# Fitting a helical minibinder to a Shewanella RelE family toxin

The starting design was a 63-residue helical minibinder that could not be placed with confidence on its target, a RelE family toxin from a Shewanella type II toxin-antitoxin system. Nothing here was measured; every structure and outcome is a prediction.

Target sequence: MALSVNWSNSARRQLKAIDTKFKSAILADIDLLSNKQTTGLDICKMMKAKDTFRIRVGDYRIVFVYTRTEPKAIYIEAIGSRGDVYK

Starting binder: HISREEAENFISAYEAEIRKLEEEKERLAREGKGGSEEYSAVSDHIYFLQDFVSHQKAVIANM

The predicted pose of the binder on its target:
Amino acid sequence: MALSVNWSNSARRQLKAIDTKFKSAILADIDLLSNKQTTGLDICKMMKAKDTFRIRVGDYRIVFVYTRTEPKAIYIEAIGSRGDVYK
Amino acid sequence: HISREEAENFISAYEAEIRKLEEEKERLAREGKGGSEEYSAVSDHIYFLQDFVSHQKAVIANM
């Protein structure tokens, strides 16, 4: 059963600005995440942000929230290079 | 479309990660940091991994 994926306005703009080659890889990893098939994904918990995680995809990071309450969902907050998402 | 072998490898990898995080959680508790942000972050991470492991175990059970 696939999780709902919601996108912040910032994340949508950030994805749109990314080269098509890397965009495809990012979208593939988000699709795997939504199906709870995260084998091989480089997922880490972000310190000091409740229920917030990141996926490393090459030089890019995808920042998402995984909700604790039902219905469970993925909220994509930001996508960017390592320096852009670690402010 | 994930094979049984791929699902079992997923479970093994996440269970190993959970064990490492449980050790980190125990270390933090021994250091008196049971109420810290670090302890909470490790607990959140374990919850995420356990939820996904449970999903994969259910998938295998229905193969």

Each round made one replacement in the incumbent, the best design so far, and was judged against it.

## Along the two helices

Round 1 changed D to Q at position 44, in binder helix 2, where the uncertain starting pose left the aspartate without assignable partners. With this replacement, the binder ended up binding worse in the prediction. The variant had no reliable pose either, so contacts offered no explanation.

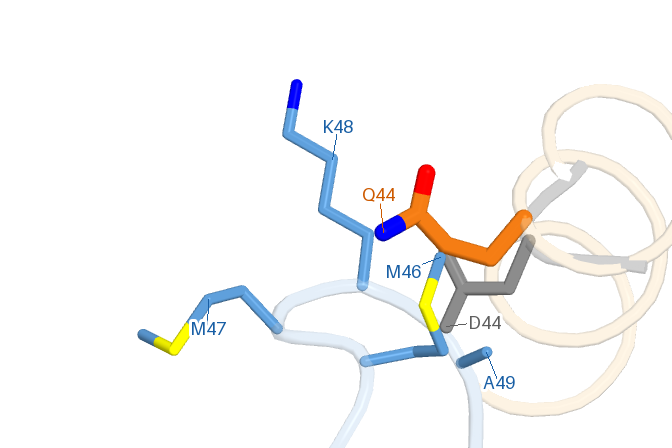
D to Q at position 44 near target M46, M47, K48 and A49, with the old binder overlaid on the new pose (old side chain gray, new one orange, target residues blue). Dashes in these pictures mark polar contacts in a single prediction; the text counts only contacts that most of the models share.

Round 2 changed E to L at position 6, in helix 1, also without known partners. Modeling suggested that the binder lost affinity. Its placement stayed uncertain, as did the cause.

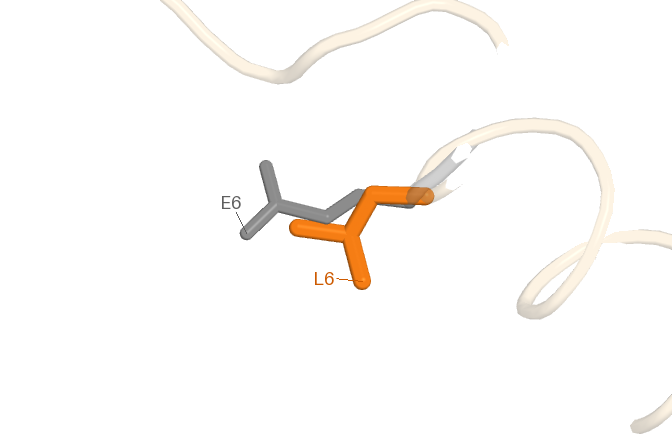
E to L at position 6, with the old binder overlaid on the new pose and no target residue near enough to draw.

Round 3 returned to helix 2 with H to I at position 45. Predicted engagement of the target waned. Neither side chain had trustworthy contacts to compare.

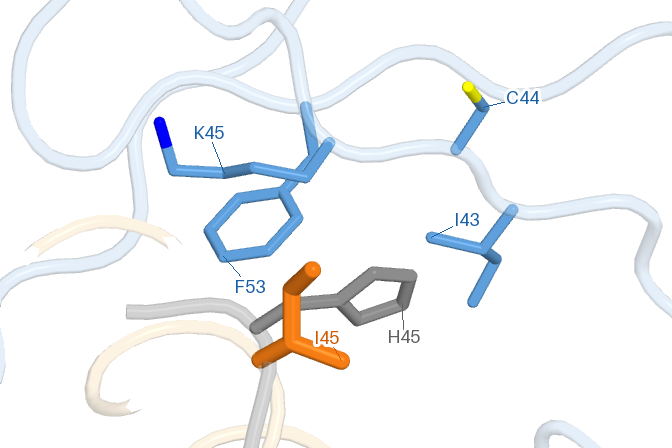
H to I at position 45 near target I43, C44, K45 and F53.

Round 4 tested F to L at position 52, trading a helix 2 aromatic ring for a smaller aliphatic group. The computed verdict was a loss, with no dependable pose to interpret.

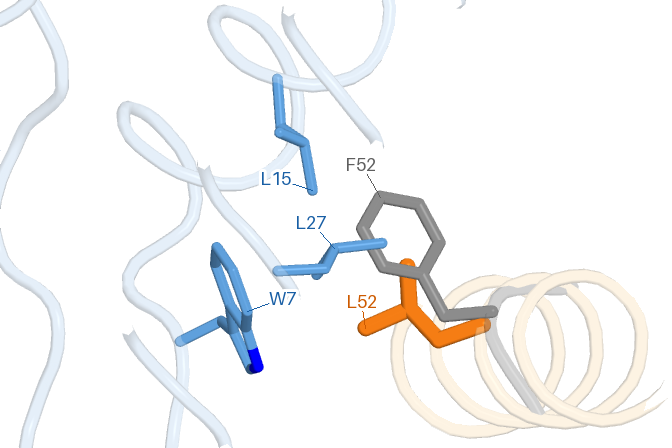
F to L at position 52 near target W7, L15 and L27, with the old binder overlaid on the new pose.

Round 5 changed D to S at position 44. The variant showed reduced predicted binding and remained poorly placed. Both serine and glutamine removed a negative charge, hinting that the charge mattered.

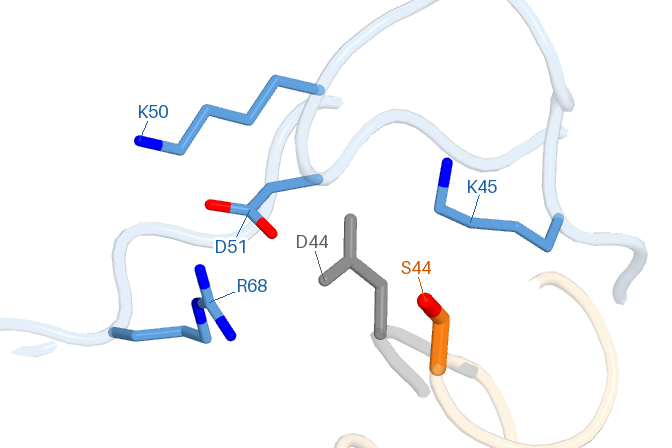
D to S at position 44 near target K45, K50, D51 and R68.

Round 6 changed Y to T at position 47, in helix 2. The binder ended up with weaker modeled binding and no settled pose. Threonine's poor fit to helices might have contributed.

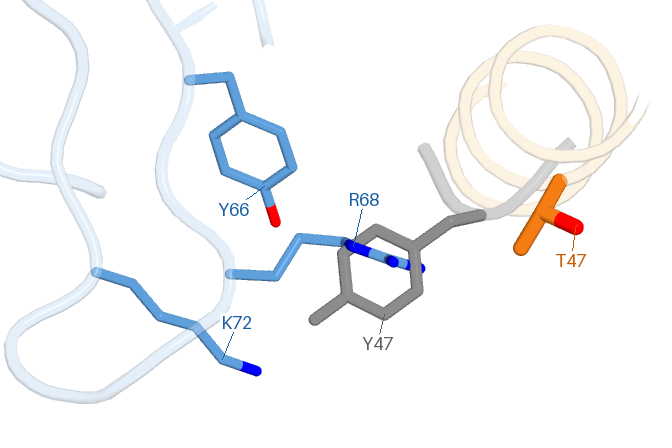
Y to T at position 47 near target Y66, R68 and K72.

Round 7 added bulk to helix 2 with S to Y at position 43. Modeling suggested a drop in affinity, which the still unresolved interface could not explain.

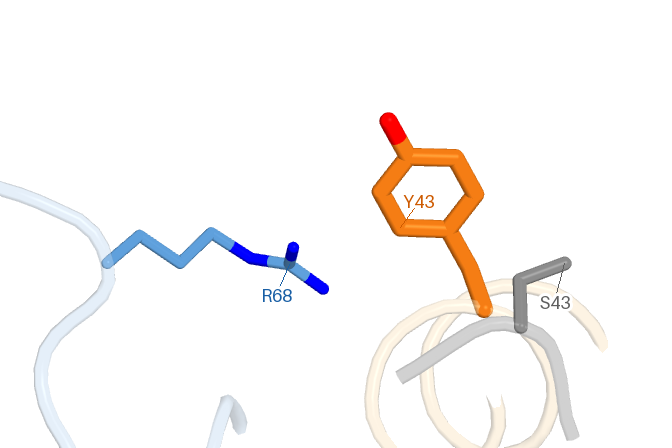
S to Y at position 43 near target R68.

Round 8, still on the starting design, changed E to D at position 37, early in helix 2. Predicted engagement intensified, and this variant became the incumbent. It had a credible pose, with binder D37 resting against target M47 and K48. A shorter acid may have suited the start of the helix, though these contacts alone did not explain the gain.

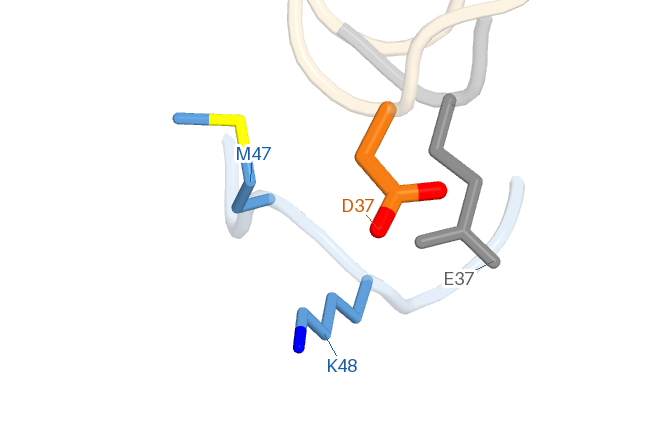
E to D at position 37 near target M47 and K48.

## Facing the target's K36 to T39 loop

Round 9 changed Y to F at position 14, in helix 1. The tyrosine had hydrogen bonded to the backbone of target K36 and T38 and to the T38 side chain, while leaning on T39. The computed verdict was a large loss. The binder no longer had a reliable pose, suggesting that the missing hydroxyl had helped anchor it.

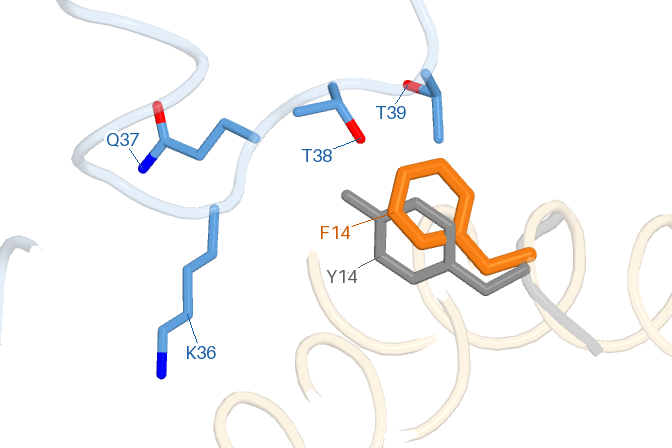
Y to F at position 14 near target K36, Q37, T38 and T39, with the variant overlaid on the earlier pose.

Round 10 changed Q to W at position 56, in helix 2, where glutamine had hydrogen bonded to the backbone of target K36. The variant showed greatly improved predicted binding and became the incumbent, carrying D37 forward. Tryptophan kept that bond and also packed against target K36 and Q37, probably because its indole combines a hydrogen bond donor with a broad, flat surface. Elsewhere, binder H55 gained a hydrogen bond to target K36, and binder F48 lost touch with target I43.

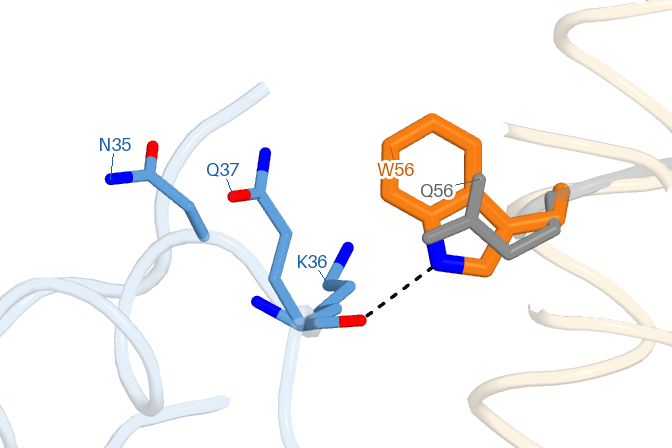
Q to W at position 56 near target N35, K36 and Q37.

## Beside target K48

Round 11 changed D to F at position 37, where the incumbent's aspartate touched target K48. The binder ended up with about the same predicted affinity, so D37 stayed. The ring lay against target M47 and K48, apparently without net benefit.

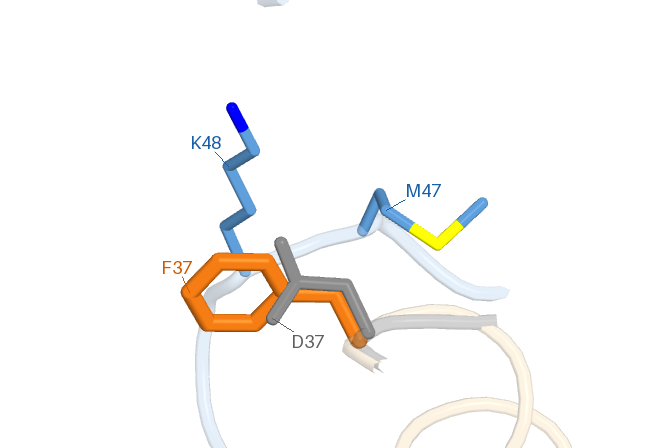
D to F at position 37 near target M47 and K48.

Round 12 tried D to W at position 37, at that same contact. Modeling suggested that the binder retained its affinity, and the incumbent stood. Tryptophan also rested on target K48. With W56 present, this position seemed to need neither a negative charge nor a small side chain.

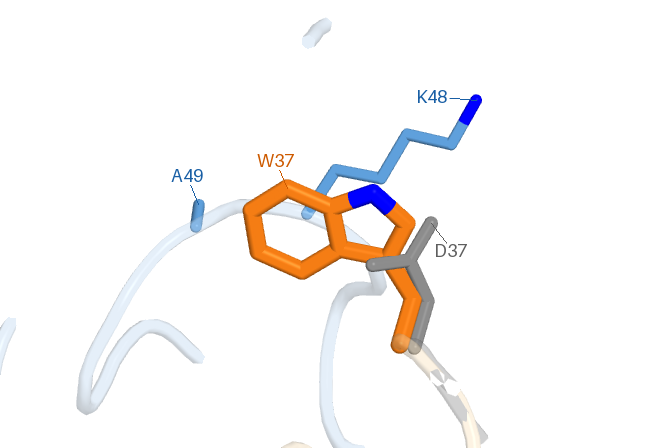
D to W at position 37 near target K48 and A49.

## Across the target's strands and neighboring loops

Round 13 revisited F to L at position 52, where the ring now sat against target L3, L33, K36 and Y66. Predicted engagement persisted roughly unchanged, and the replacement was not kept. Leucine reached only target K36, while binder A13 lost target T39 and binder F48 lost target L33. Why thinner packing cost so little was unclear; given the loss in round 4, D37 and W56 may have made the design more forgiving.

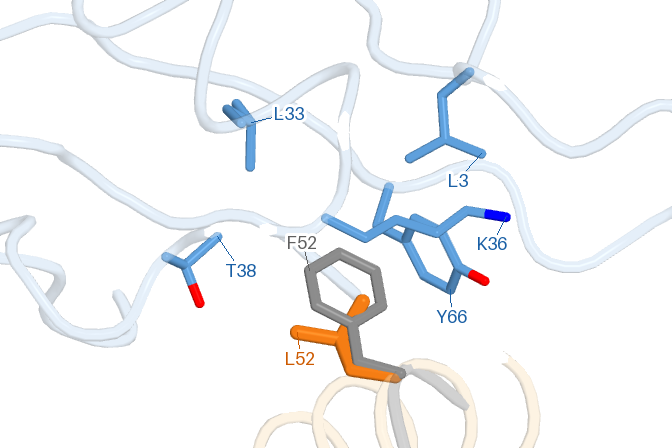
F to L at position 52 near target L3, L33, K36, T38 and Y66.

Round 14 tested A to I at position 41, a helix 2 alanine tucked against target M47. The computed verdict was a heavy loss. Isoleucine touched target K45 and M47, and binder F48 regained target I43. However, binder D44 lost its salt bridge to target K50, along with its packing and backbone hydrogen bond to target D51. The added bulk probably disturbed those polar contacts one helical turn away.

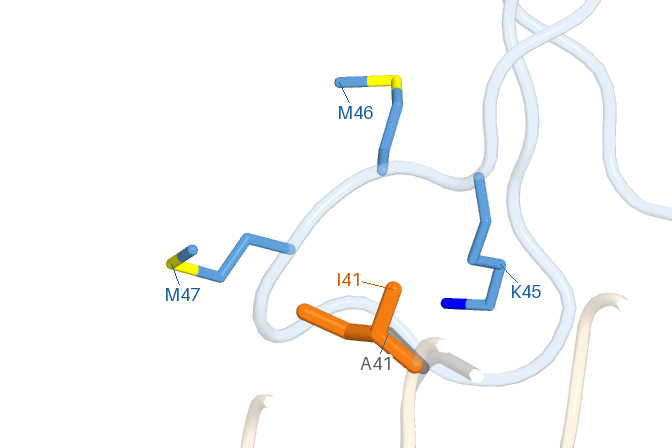
A to I at position 41 near target K45, M46 and M47.

Round 15 changed D to Q at position 51 of the binder. This helix 2 aspartate had lain against target Y66 and K72, hydrogen bonding to the first and forming a salt bridge with the second. The variant showed sharply reduced predicted binding and could not be placed reliably. Glutamine can hydrogen bond but is longer and neutral, so charge and reach likely mattered.

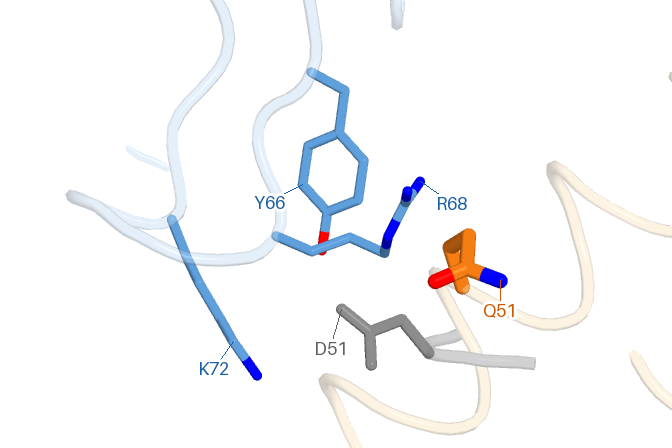
D to Q at binder position 51 near target Y66, R68 and K72.

Round 16 tried D to W at position 51, replacing the same partner of target Y66 and K72. The binder ended up binding far worse in the model, again without a dependable pose. A large ring apparently could not stand in for the compact acid.

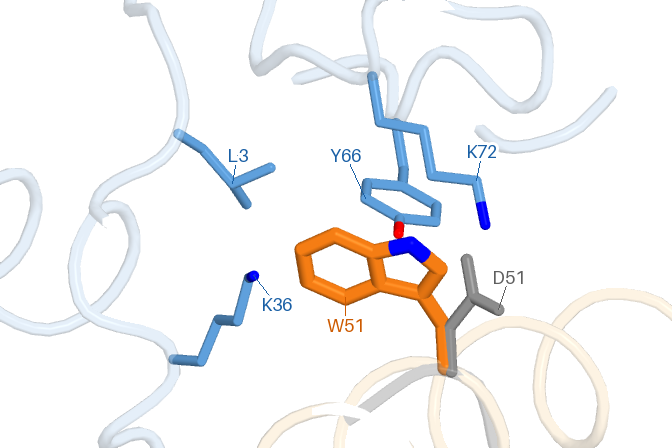
D to W at binder position 51 near target L3, K36, Y66 and K72, with the variant overlaid on the earlier pose.

Round 17 changed Y to S at position 14, where tyrosine had bonded to target K36 and T38 and touched T39. Modeling suggested a large loss of affinity. Serine made no lasting target contact, and binder A13 came away from target T39. Together with round 9, this implied that the site needed both a hydroxyl and a ring to carry it to the loop.

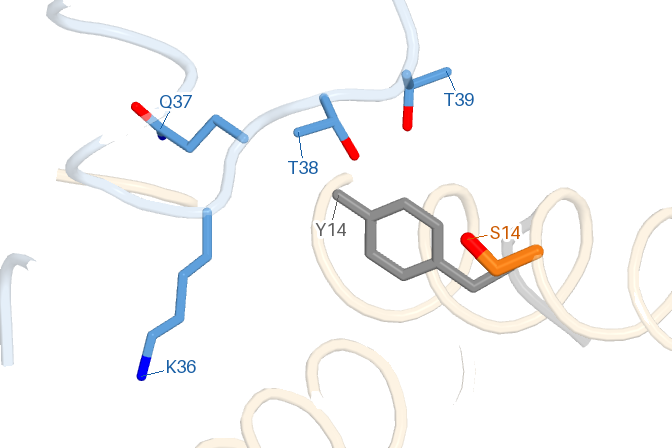
Y to S at position 14 near target K36, Q37, T38 and T39.

Round 18 changed F to L at position 48, in helix 2, where the ring had nestled among target L33, F53, F64 and Y66. Predicted engagement held about steady, and the incumbent stayed. Leucine kept contact with target F53 and Y66, perhaps covering enough of this hydrophobic patch.

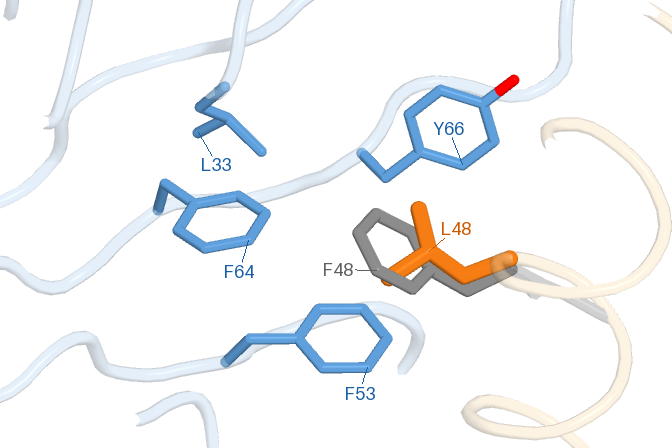
F to L at position 48 near target L33, F53, F64 and Y66.

## The interface as a whole

The best design came from round 10, combining E to D at position 37 with Q to W at position 56. It had a confidently modeled interface and was predicted to bind far better than the start.

Final binder: HISREEAENFISAYEAEIRKLEEEKERLAREGKGGSDEYSAVSDHIYFLQDFVSHWKAVIANM

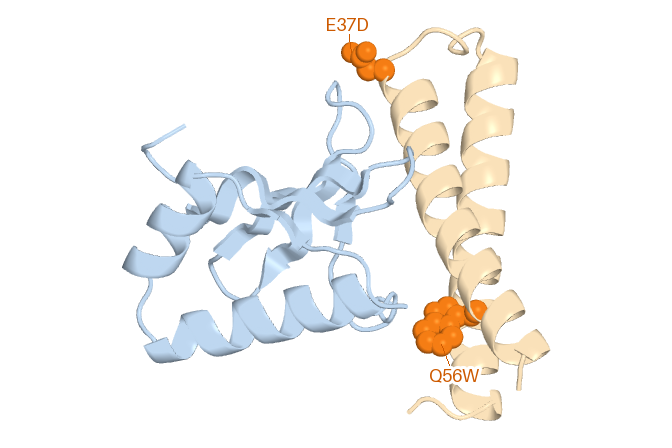
The final complex, with the target pale blue, the binder pale orange and the side chains that differ from the start as orange spheres.

The predictions favored a binder that gripped the target's K36 to T39 loop with side chains able to pack and hydrogen bond together: tyrosine at position 14 and tryptophan at 56, flanked by binder F10, A13 and H55. They also favored short acids facing the target's basic residues. Binder D51 paired with target K72 and Y66, and binder D44 formed salt bridges with target K45, K50 and R68, although position 44 was varied only before a clear pose emerged.

Between these polar anchors, binder F48 and F52 covered hydrophobic surface, and each separately tolerated leucine in the best design. Position 37 favored aspartate over the original glutamate and later accepted aromatic rings without benefit. The changes to avoid, by these predictions, were removing the hydroxyl or reach of binder Y14, replacing either anchoring aspartate with a neutral residue, and putting a bulky branched side chain at position 41.